# Shaping a nanobody against phytanoyl-CoA dioxygenase

An arginine on a helix marks this site on phytanoyl-CoA dioxygenase from Alphaproteobacteria. Its tip is charged, but its long stem offers a surface for packing, and the starting nanobody meets it with two of its binding loops, CDR2 and CDR3. All structures and outcomes here come from model predictions rather than experiments.

Target sequence: MGAAREDDLAGVIDREGFGRDGALLFRGVLGSEPLEALRAFANAQTAGRPGGRVVGDPSLTSLLSASGRVGQIAADLTSSGARPVRAVVFDKTKEANWIVAWHQDRTIPVRQQVEAEGFGPWSSKDGILHVAPPFEVLERMVTLRVHLDDVQNDNAPLRIAMGSHRLGRVAATDAGASAARRPQQVCLAEAGDVWAYSTPILHASDRAVTPRRRRVLQVDYADFDLPGGLEWRGLGD

Starting nanobody: QLQLVESGGGLVQAGGSMRLSCAASRNIKYVLVGWHRQAPGKQRELVAKIFLGQTNYADSVKGRFTISRDNTKNTVYLQMNSLKVEDTAVYYCAADRTISGRSYWGQGTQVTVSS

Here is the predicted structure of the unmutated complex.
């Protein structure tokens, strides 16, 4: 259990540490029942389409809301207006066992292409429209990794470069060198833990040495609307 | 590195109006900028903020104060109308880049509302 991260209840989050380092670990956020429900959800998302609906489960929606067990972390770091704007399930069992080089997340999912100053280029991946926003948009977002399985050194933990969320946009060719100049956090976790980090932080992962089940629900949060008629894709129906 | 300089403060009678300016040394187009105030003996409080063209106000000033931004001048304004004695405070401009990170603050400008 990380010494800096056992907040004894909602009122005392190490905001200064988050602002300085860009990340915090929250232990034991999920008890066994919600953990098993999320594991079942993650299995369905990665094994195919049992119907493809994220919001078809009211307890998932409640868990991720600003007042829910997971979403409250984002609300405490930002404001009560925090809501999930992207959710992705990762399951590192088979061919998802490659190195992810040091990088910053650069794009956000939106409902439709609406021209807004500073937004672009546009991309579409698997039918989901994305746009590169002004980097300051990413700097106001937080990402939560909800760990559904234990993560140890040998099964590809996330690595972050501490404080790198404050660098602004870092060119891809400079990302590795920038990370090397900073202390790195290896983001170990037990099932039910949540790592929170500032969305633009430099991060990477190594290849799993011993492939084991490693399911993660990654949720991005924002507490603000997009300008110019742009709308977050959100979790959508 | 980012420097903020407030101006426009002074003495004004209750019911009057005043506009504060916050000039930035660098482009603040996509930066969250807020006006805060600190009355004697009180904690500093957020009064208004602007981010991506969206504005938010403290309940105590809603309808009376307006925050705006002129990107060509790298300047954020606070238009204060219908001023009350309770609005007397040092007003600070602040810019935030990252969540819970260090803010960049100006030195403040005094606003005094007399009855």
């Amino acid at each position: 259990m990380g010494a800096a991260r056992e907040d004894d209840l909602a009122g005392v989050i190490d905001r200064e540490g988050f602002g300085r380092d860009g990340a915090l670990l929250f232990r034991g956020v999920l008890g066994s029942e919600p953990l098993e429900a999320l594991r079942a959800f993650a299995n369905a998302q990665t094994a195919g389409r049992p119907g493809g609906r994220v919001v078809g489960d009211p307890s998932l929606t409640s868990l991720l809301s600003a007042s829910g067990r997971v979403g409250q972390i984002a609300a405490d770091l930002t404001s009560s207006g925090a809501r999930p704007v992207r959710a992705v399930v990762f399951d590192k069992t088979k061919e998802a066992n490659w190195i992810v080089a040091w990088h910053q997340d650069r794009t956000i999912p939106v409902r439709q292409q609406v021209e807004a100053e500073g937004f672009g280029p546009w991309s579409s991946k698997d039918g989901i429209l994305h746009v590169a926003p002004p980097f300051e948009v990413l700097e106001r977002m937080v990402t939560l990794r909800v760990h559904l399985d234990d993560v140890q050194n040998d099964n590809a933990p996330l690595r972050i470069a501490m404080g790198s969320h404050r660098l602004g946009r870092v060119a891809a060719t400079d990302a590795g060198a920038s990370a090397a100049r900073r202390p790195q956090q290896v983001c170990l976790a037990e099932a039910g833990d949540v790592w929170a980090y500032s969305t633009p932080i430099l991060h990477a992962s190594d290849r799993a040495v011993t492939p084991r089940r490693r399911r993660v629900l990654q949720v991005d949060y924002a507490d603000f609307d997009l300008p110019g008629g742009l709308e977050w894709r959100g979790l959508g129906d | 590195q980012l420097q903020l300089v407030e101006s426009g403060g002074g003495l004004v009678q209750a019911g009057g109006s005043m506009r504060l300016s916050c000039a930035a040394s660098r482009n603040i187009k996509y930066v969250l900028v807020g006006w805060h105030r600190q009355a004697p003996g009180k904690q500093r409080e957020l009064v208004a903020k602007i981010f991506l063209g969206q504005t938010n106000y403290a309940d105590s000033v809603k309808g009376r104060f307006t925050i705006s931004r002129d990107n060509t001048k790298n300047t954020v304004y606070l238009q204060m109308n219908s001023l009350k004695v309770e609005d007397t405070a040092v007003y600070y401009c602040a810019a935030d880049r990252t969540i819970s990170g260090r803010s960049y603050w100006g030195q403040g400008t005094q606003v005094t509302v007399s009855s």

Each mutant carries substitutions in the nanobody and is compared with the reference, the best design so far.

## The CDR1 and CDR2 face

The first mutant combines Y30F in CDR1, G53E in CDR2 and S100A in CDR3. Y30 rests on target P134 and E136 and hydrogen-bonds to the E117 backbone, G53 has no lasting partner, and S100 touches target R15.

Predicted binding is greatly improved, and this mutant becomes the reference. F30 keeps the ring packing without the hydrogen bond, and A100 still meets target R15. E53 now lies against target P227 and hydrogen-bonds to the G228 backbone. That new foothold may explain the gain, though the substitutions cannot be credited separately.

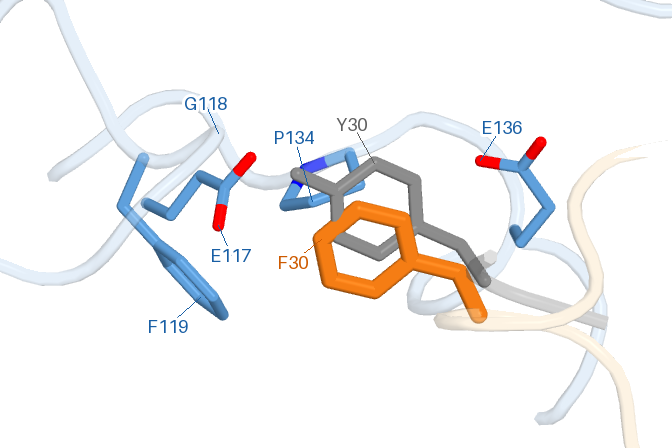
Y30F near target E117, P134 and E136, with the old side chain gray, the new one orange and target residues blue. Only one of the repeated predictions is pictured each time, with dashes for its possible hydrogen bonds; a bond that most other predictions lack is treated as absent in the text.

F30N and F51W alter two aromatic positions: F30 lies on target P134 and E136, and F51, in CDR2, on target R140 and F224. The mutant ranks far worse. N30 retains only target E136. W51 adds target V137, but binder L52 and Q54 lose target F224, suggesting that the larger ring displaces its neighbors.

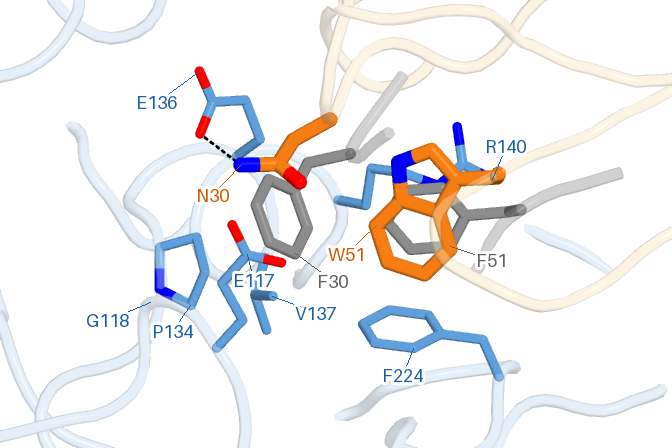
F30N and F51W beside target P134, E136, R140 and F224.

E53F replaces the glutamate at target P227 and G228, while I99E replaces a CDR3 isoleucine nestled among target F18, L77, T78, R140, M141 and V142. The result is a far poorer predicted binder, with no reliable placement on the target. Putting a charge into that largely nonpolar pocket is probably costly.

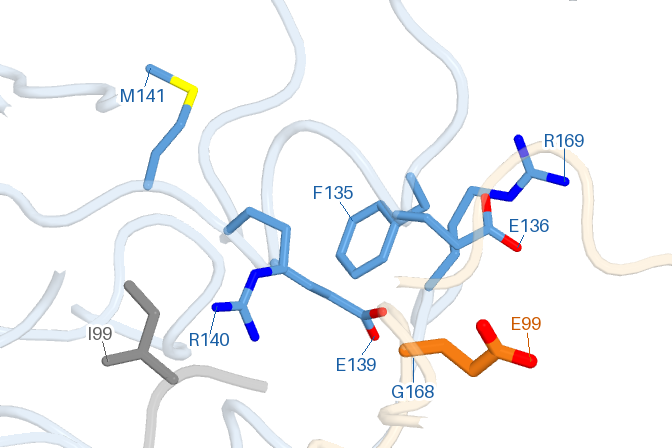
I99E overlaid on the reference pose, near target E139, R140 and M141.

Next come F51Q, E53F and A100E. F51 contacts target R140 and F224, E53 meets target P227 and G228, and A100 touches target R15. Predicted binding is sharply reduced. The binding orientation is uncertain, but losing the phenyl ring at position 51 is one plausible cause.

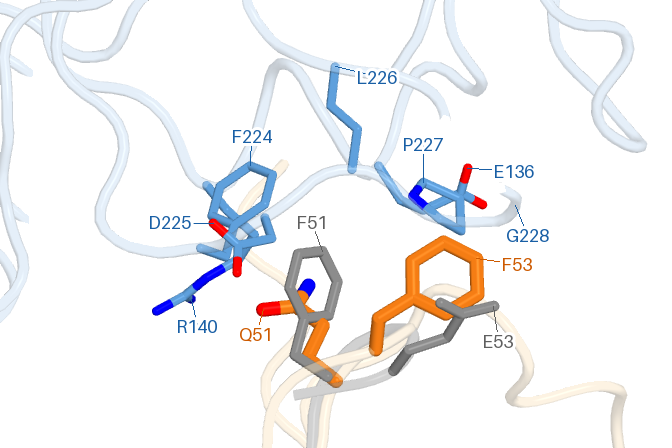
F51Q and E53F overlaid on the reference pose, with target R140, F224 and P227.

F51R changes the same ring, together with D96W at a CDR3 residue that only grazes target R140. This pair underperforms badly in silico and yields no trustworthy complex. An arginine beside target R140 could be repelled, although the bulky tryptophan may also contribute.

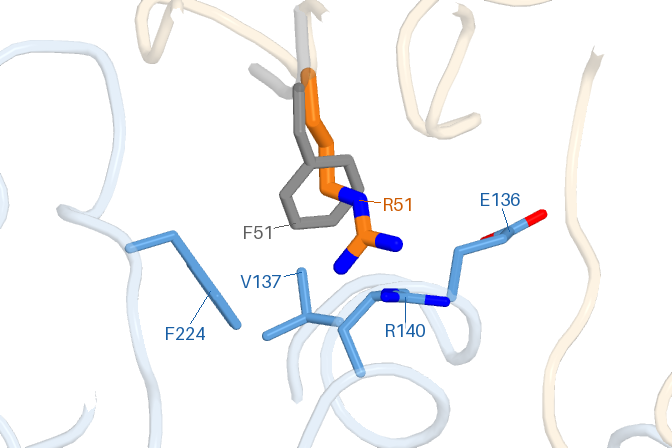
F51R overlaid on the reference pose, beside target R140 and F224.

## CDR3 and the pocket around target F18

T98P and I99L change adjacent CDR3 residues. T98 touches target E139, H165 and R166, and its backbone hydrogen-bonds to target R140. I99 occupies the pocket around target F18.

The pair is expected to enhance affinity and is carried forward in the new reference. L99 keeps most of the pocket contacts, while P98 merely brushes target R140. Elsewhere, binder F30 gains target G118, and binder L32 and K49 approach target R140, the lysine bringing a like charge. Proline may stiffen the loop in a useful shape, or leucine may fit better; the contacts alone do not decide.

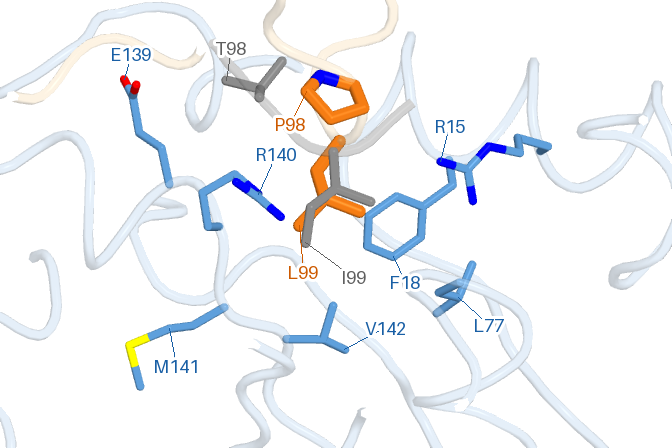
T98P and I99L with target F18, R140, M141 and V142.

A100N and G101Y enlarge two small CDR3 residues. In this reference, the A100 backbone hydrogen-bonds to target R166, and G101 skims target G19 and R166. The mutant ranks much worse. N100 bonds instead to the backbone of target L77, and Y101 lies against target G19, R20 and R166. Binder F30 and F51 both lose some packing, so the added bulk may unsettle the other loops.

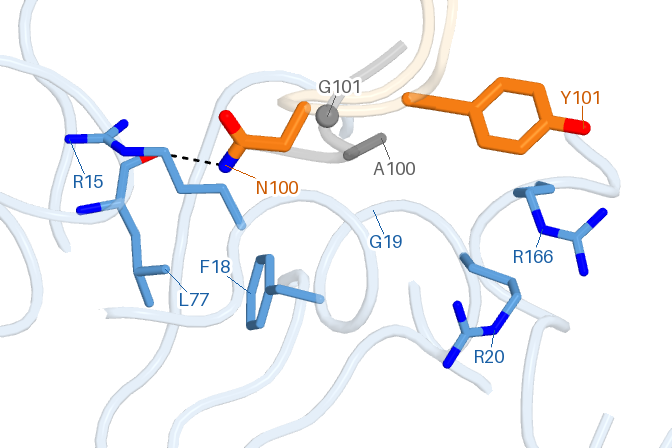
A100N and G101Y near target G19, L77 and R166, with the reference overlaid on the new pose.

Q54Y replaces a CDR2 glutamine that touches target F224 and hydrogen-bonds to the D225 backbone, and L99V shortens the residue in the pocket. Predicted binding is greatly reduced, and no dependable pose emerges. Valine may reach too little of the pocket, though the tyrosine could also be responsible.

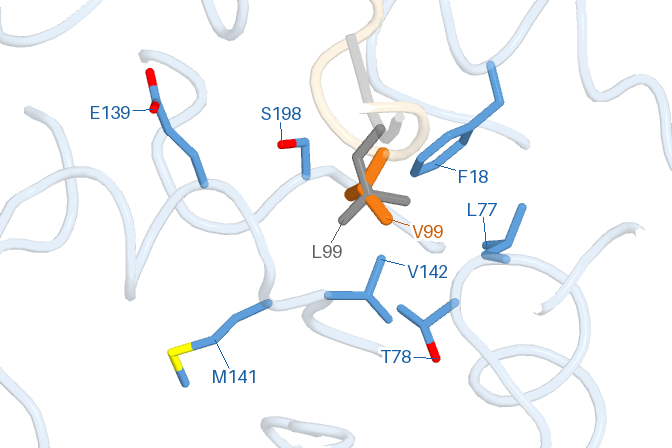
L99V among target F18, T78, M141 and V142.

A100G and R102Y both concern target R166, which bonds to the A100 backbone and lies against binder R102 despite their like charges. The mutant is a much poorer predicted binder. G100 only grazes target G19, and Y102 finds no steady partner. Lost contact with target R166 and a looser loop may outweigh any relief from repulsion.

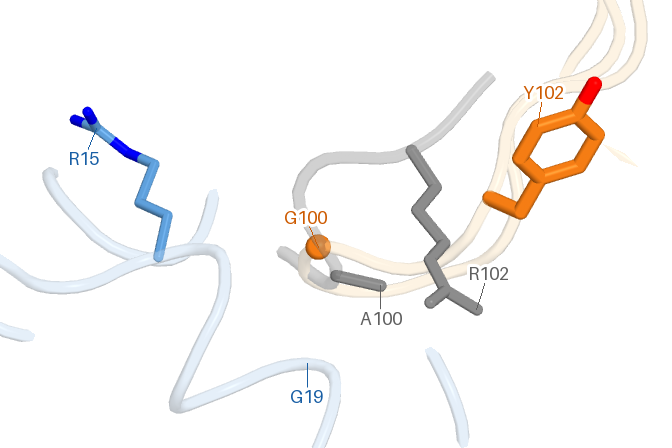
A100G and R102Y with target R15 and G19, the reference overlaid on the new pose.

## Across the site, from target F224 to R166

E53F, L99V and A100N span the interface. E53 meets target P227 and G228, L99 fills the pocket, and A100 bonds to target R166. Together they are expected to reduce affinity greatly. No clear pose is available to explain why, but each substitution has already appeared in another poorly ranked mutant.

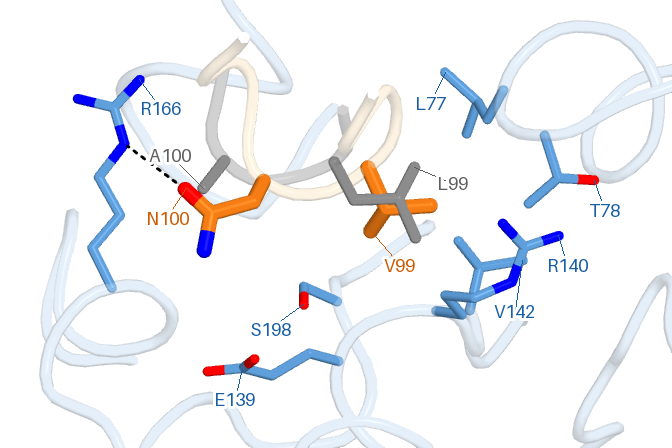
L99V and A100N near target T78, V142 and R166.

F51Q and Q54W both lie in CDR2. F51 now contacts target E136, V137, R140 and F224, while Q54 meets target F224 and D225. The mutant ranks far worse and cannot be placed with confidence. A ring at position 54 apparently does not make up for the one removed from 51.

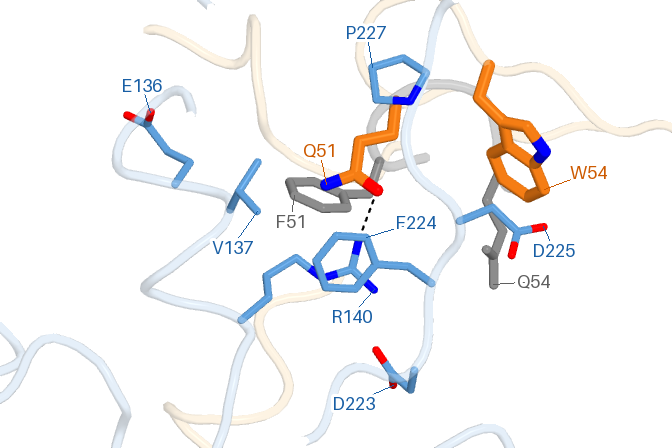
F51Q and Q54W beside target R140, F224 and D225.

F51Y adds a hydroxyl to the ring against target R140 and F224, L99Q makes the pocket residue polar, and G101P constrains the backbone near target G19 and R166. In silico, the combination underperforms severely, leaving its pose unresolved. Burying polar groups without partners is a possible cost, as is distorting CDR3.

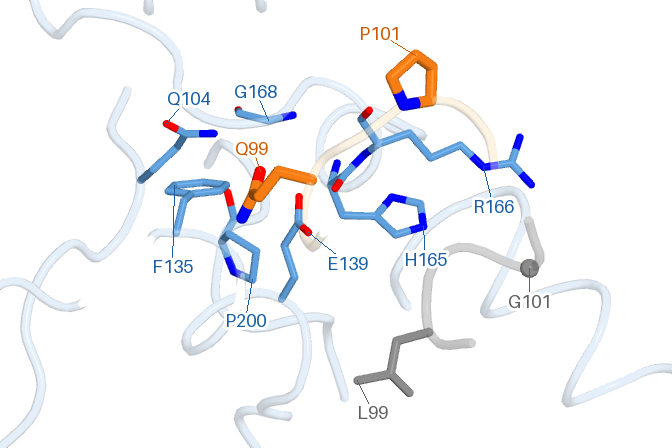
L99Q and G101P overlaid on the reference pose, near target E139, H165 and R166.

## CDR1 and the charged rim

K29R replaces the CDR1 lysine that forms a salt bridge with target E117, and A100E adds a charge where the backbone bonds to target R166. Predicted binding is much reduced. The pose shifts, and R29 hydrogen-bonds to the backbone of target E117 in place of the salt bridge. E100 keeps its backbone bond but sits near target E139, so both changes may worsen the charge pairing.

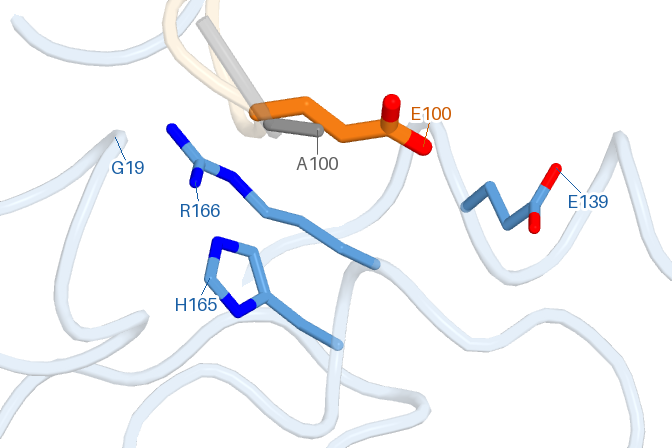
A100E near target E139, H165 and R166.

L32W, L52T and R102Q involve every loop. L32 touches target R140, L52 lies on target F224 and P227, and R102 meets target R166. This mutant ranks worse, a plain drop rather than a large one. W32 still contacts target R140, but T52 loses target F224 and Q102 hardly reaches target R166. Thinner packing is a likely cause.

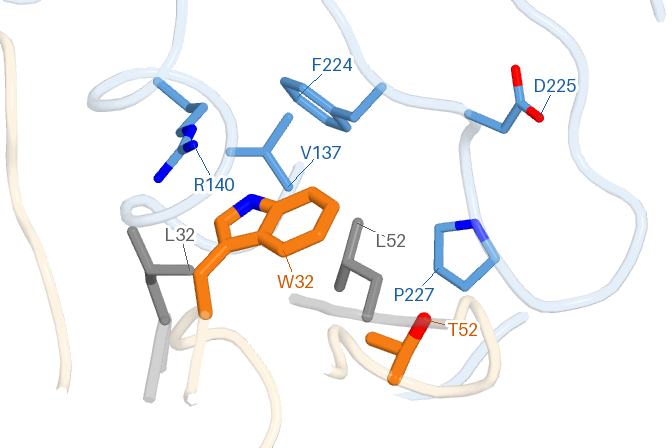
L32W and L52T with target R140, F224 and P227.

L32I, L99V and R102K are conservative changes to the residues at target R140, the pocket and target R166, respectively. They give a far poorer predicted binder with no credible pose. Side-chain length and branching seem to matter even when chemical class is preserved.

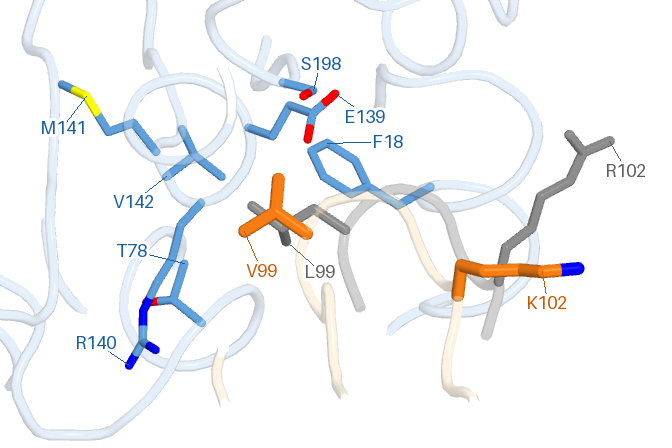
L99V and R102K, shown with target F18, T78, M141 and V142.

F30Y restores the hydroxyl on the ring touching target G118, P134 and E136. R97Y replaces a CDR3 arginine that forms a salt bridge with target E139 and hydrogen-bonds to the R166 backbone. The pair ranks far worse. Y30 regains its bond to target E117, whereas Y97 scarcely meets target E139. The lost salt bridge is a likely cost, but Y30 may share the blame.

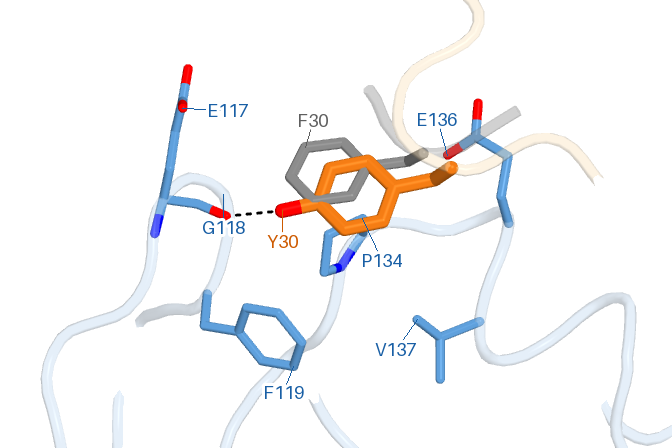
F30Y beside target E117, F119, P134 and E136.

## The whole interface

The best design overall carries Y30F, G53E, T98P, I99L and S100A, and it ranks far better than the starting nanobody.

Its sequence: QLQLVESGGGLVQAGGSMRLSCAASRNIKFVLVGWHRQAPGKQRELVAKIFLEQTNYADSVKGRFTISRDNTKNTVYLQMNSLKVEDTAVYYCAADRPLAGRSYWGQGTQVTVSS

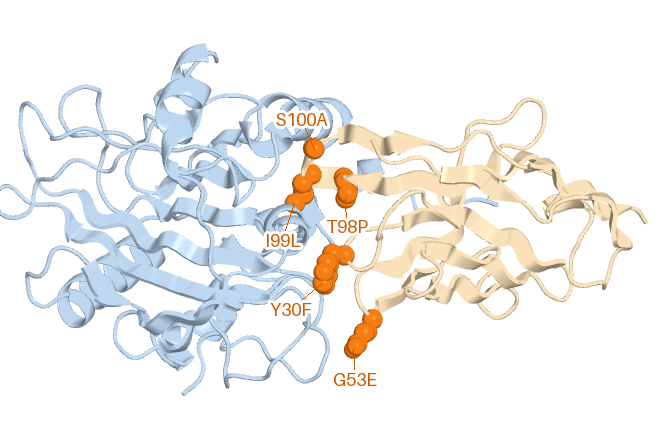
The whole complex, with the target pale blue, the nanobody pale orange and the side chains that differ from the start as orange spheres.

The predictions favor nonpolar anchors around target R140: phenylalanine at binder position 51, against target V137 and F224, and leucine at 99, preceded by proline, in the pocket of target F18, T78, M141 and V142. Binder F30, L32 and L52 extend this packing. At the edges, they favor binder K29 and R97 paired with target E117 and E139, binder E53 and Q54 bonded to the target backbone, and binder A100 and R102 beside target R166.

They disfavor designs with polar or larger residues at 51, polar or shorter residues at 99, bulk at 100 and 101, or broken salt bridges. Because every mutant combines substitutions, each of these preferences remains an inference.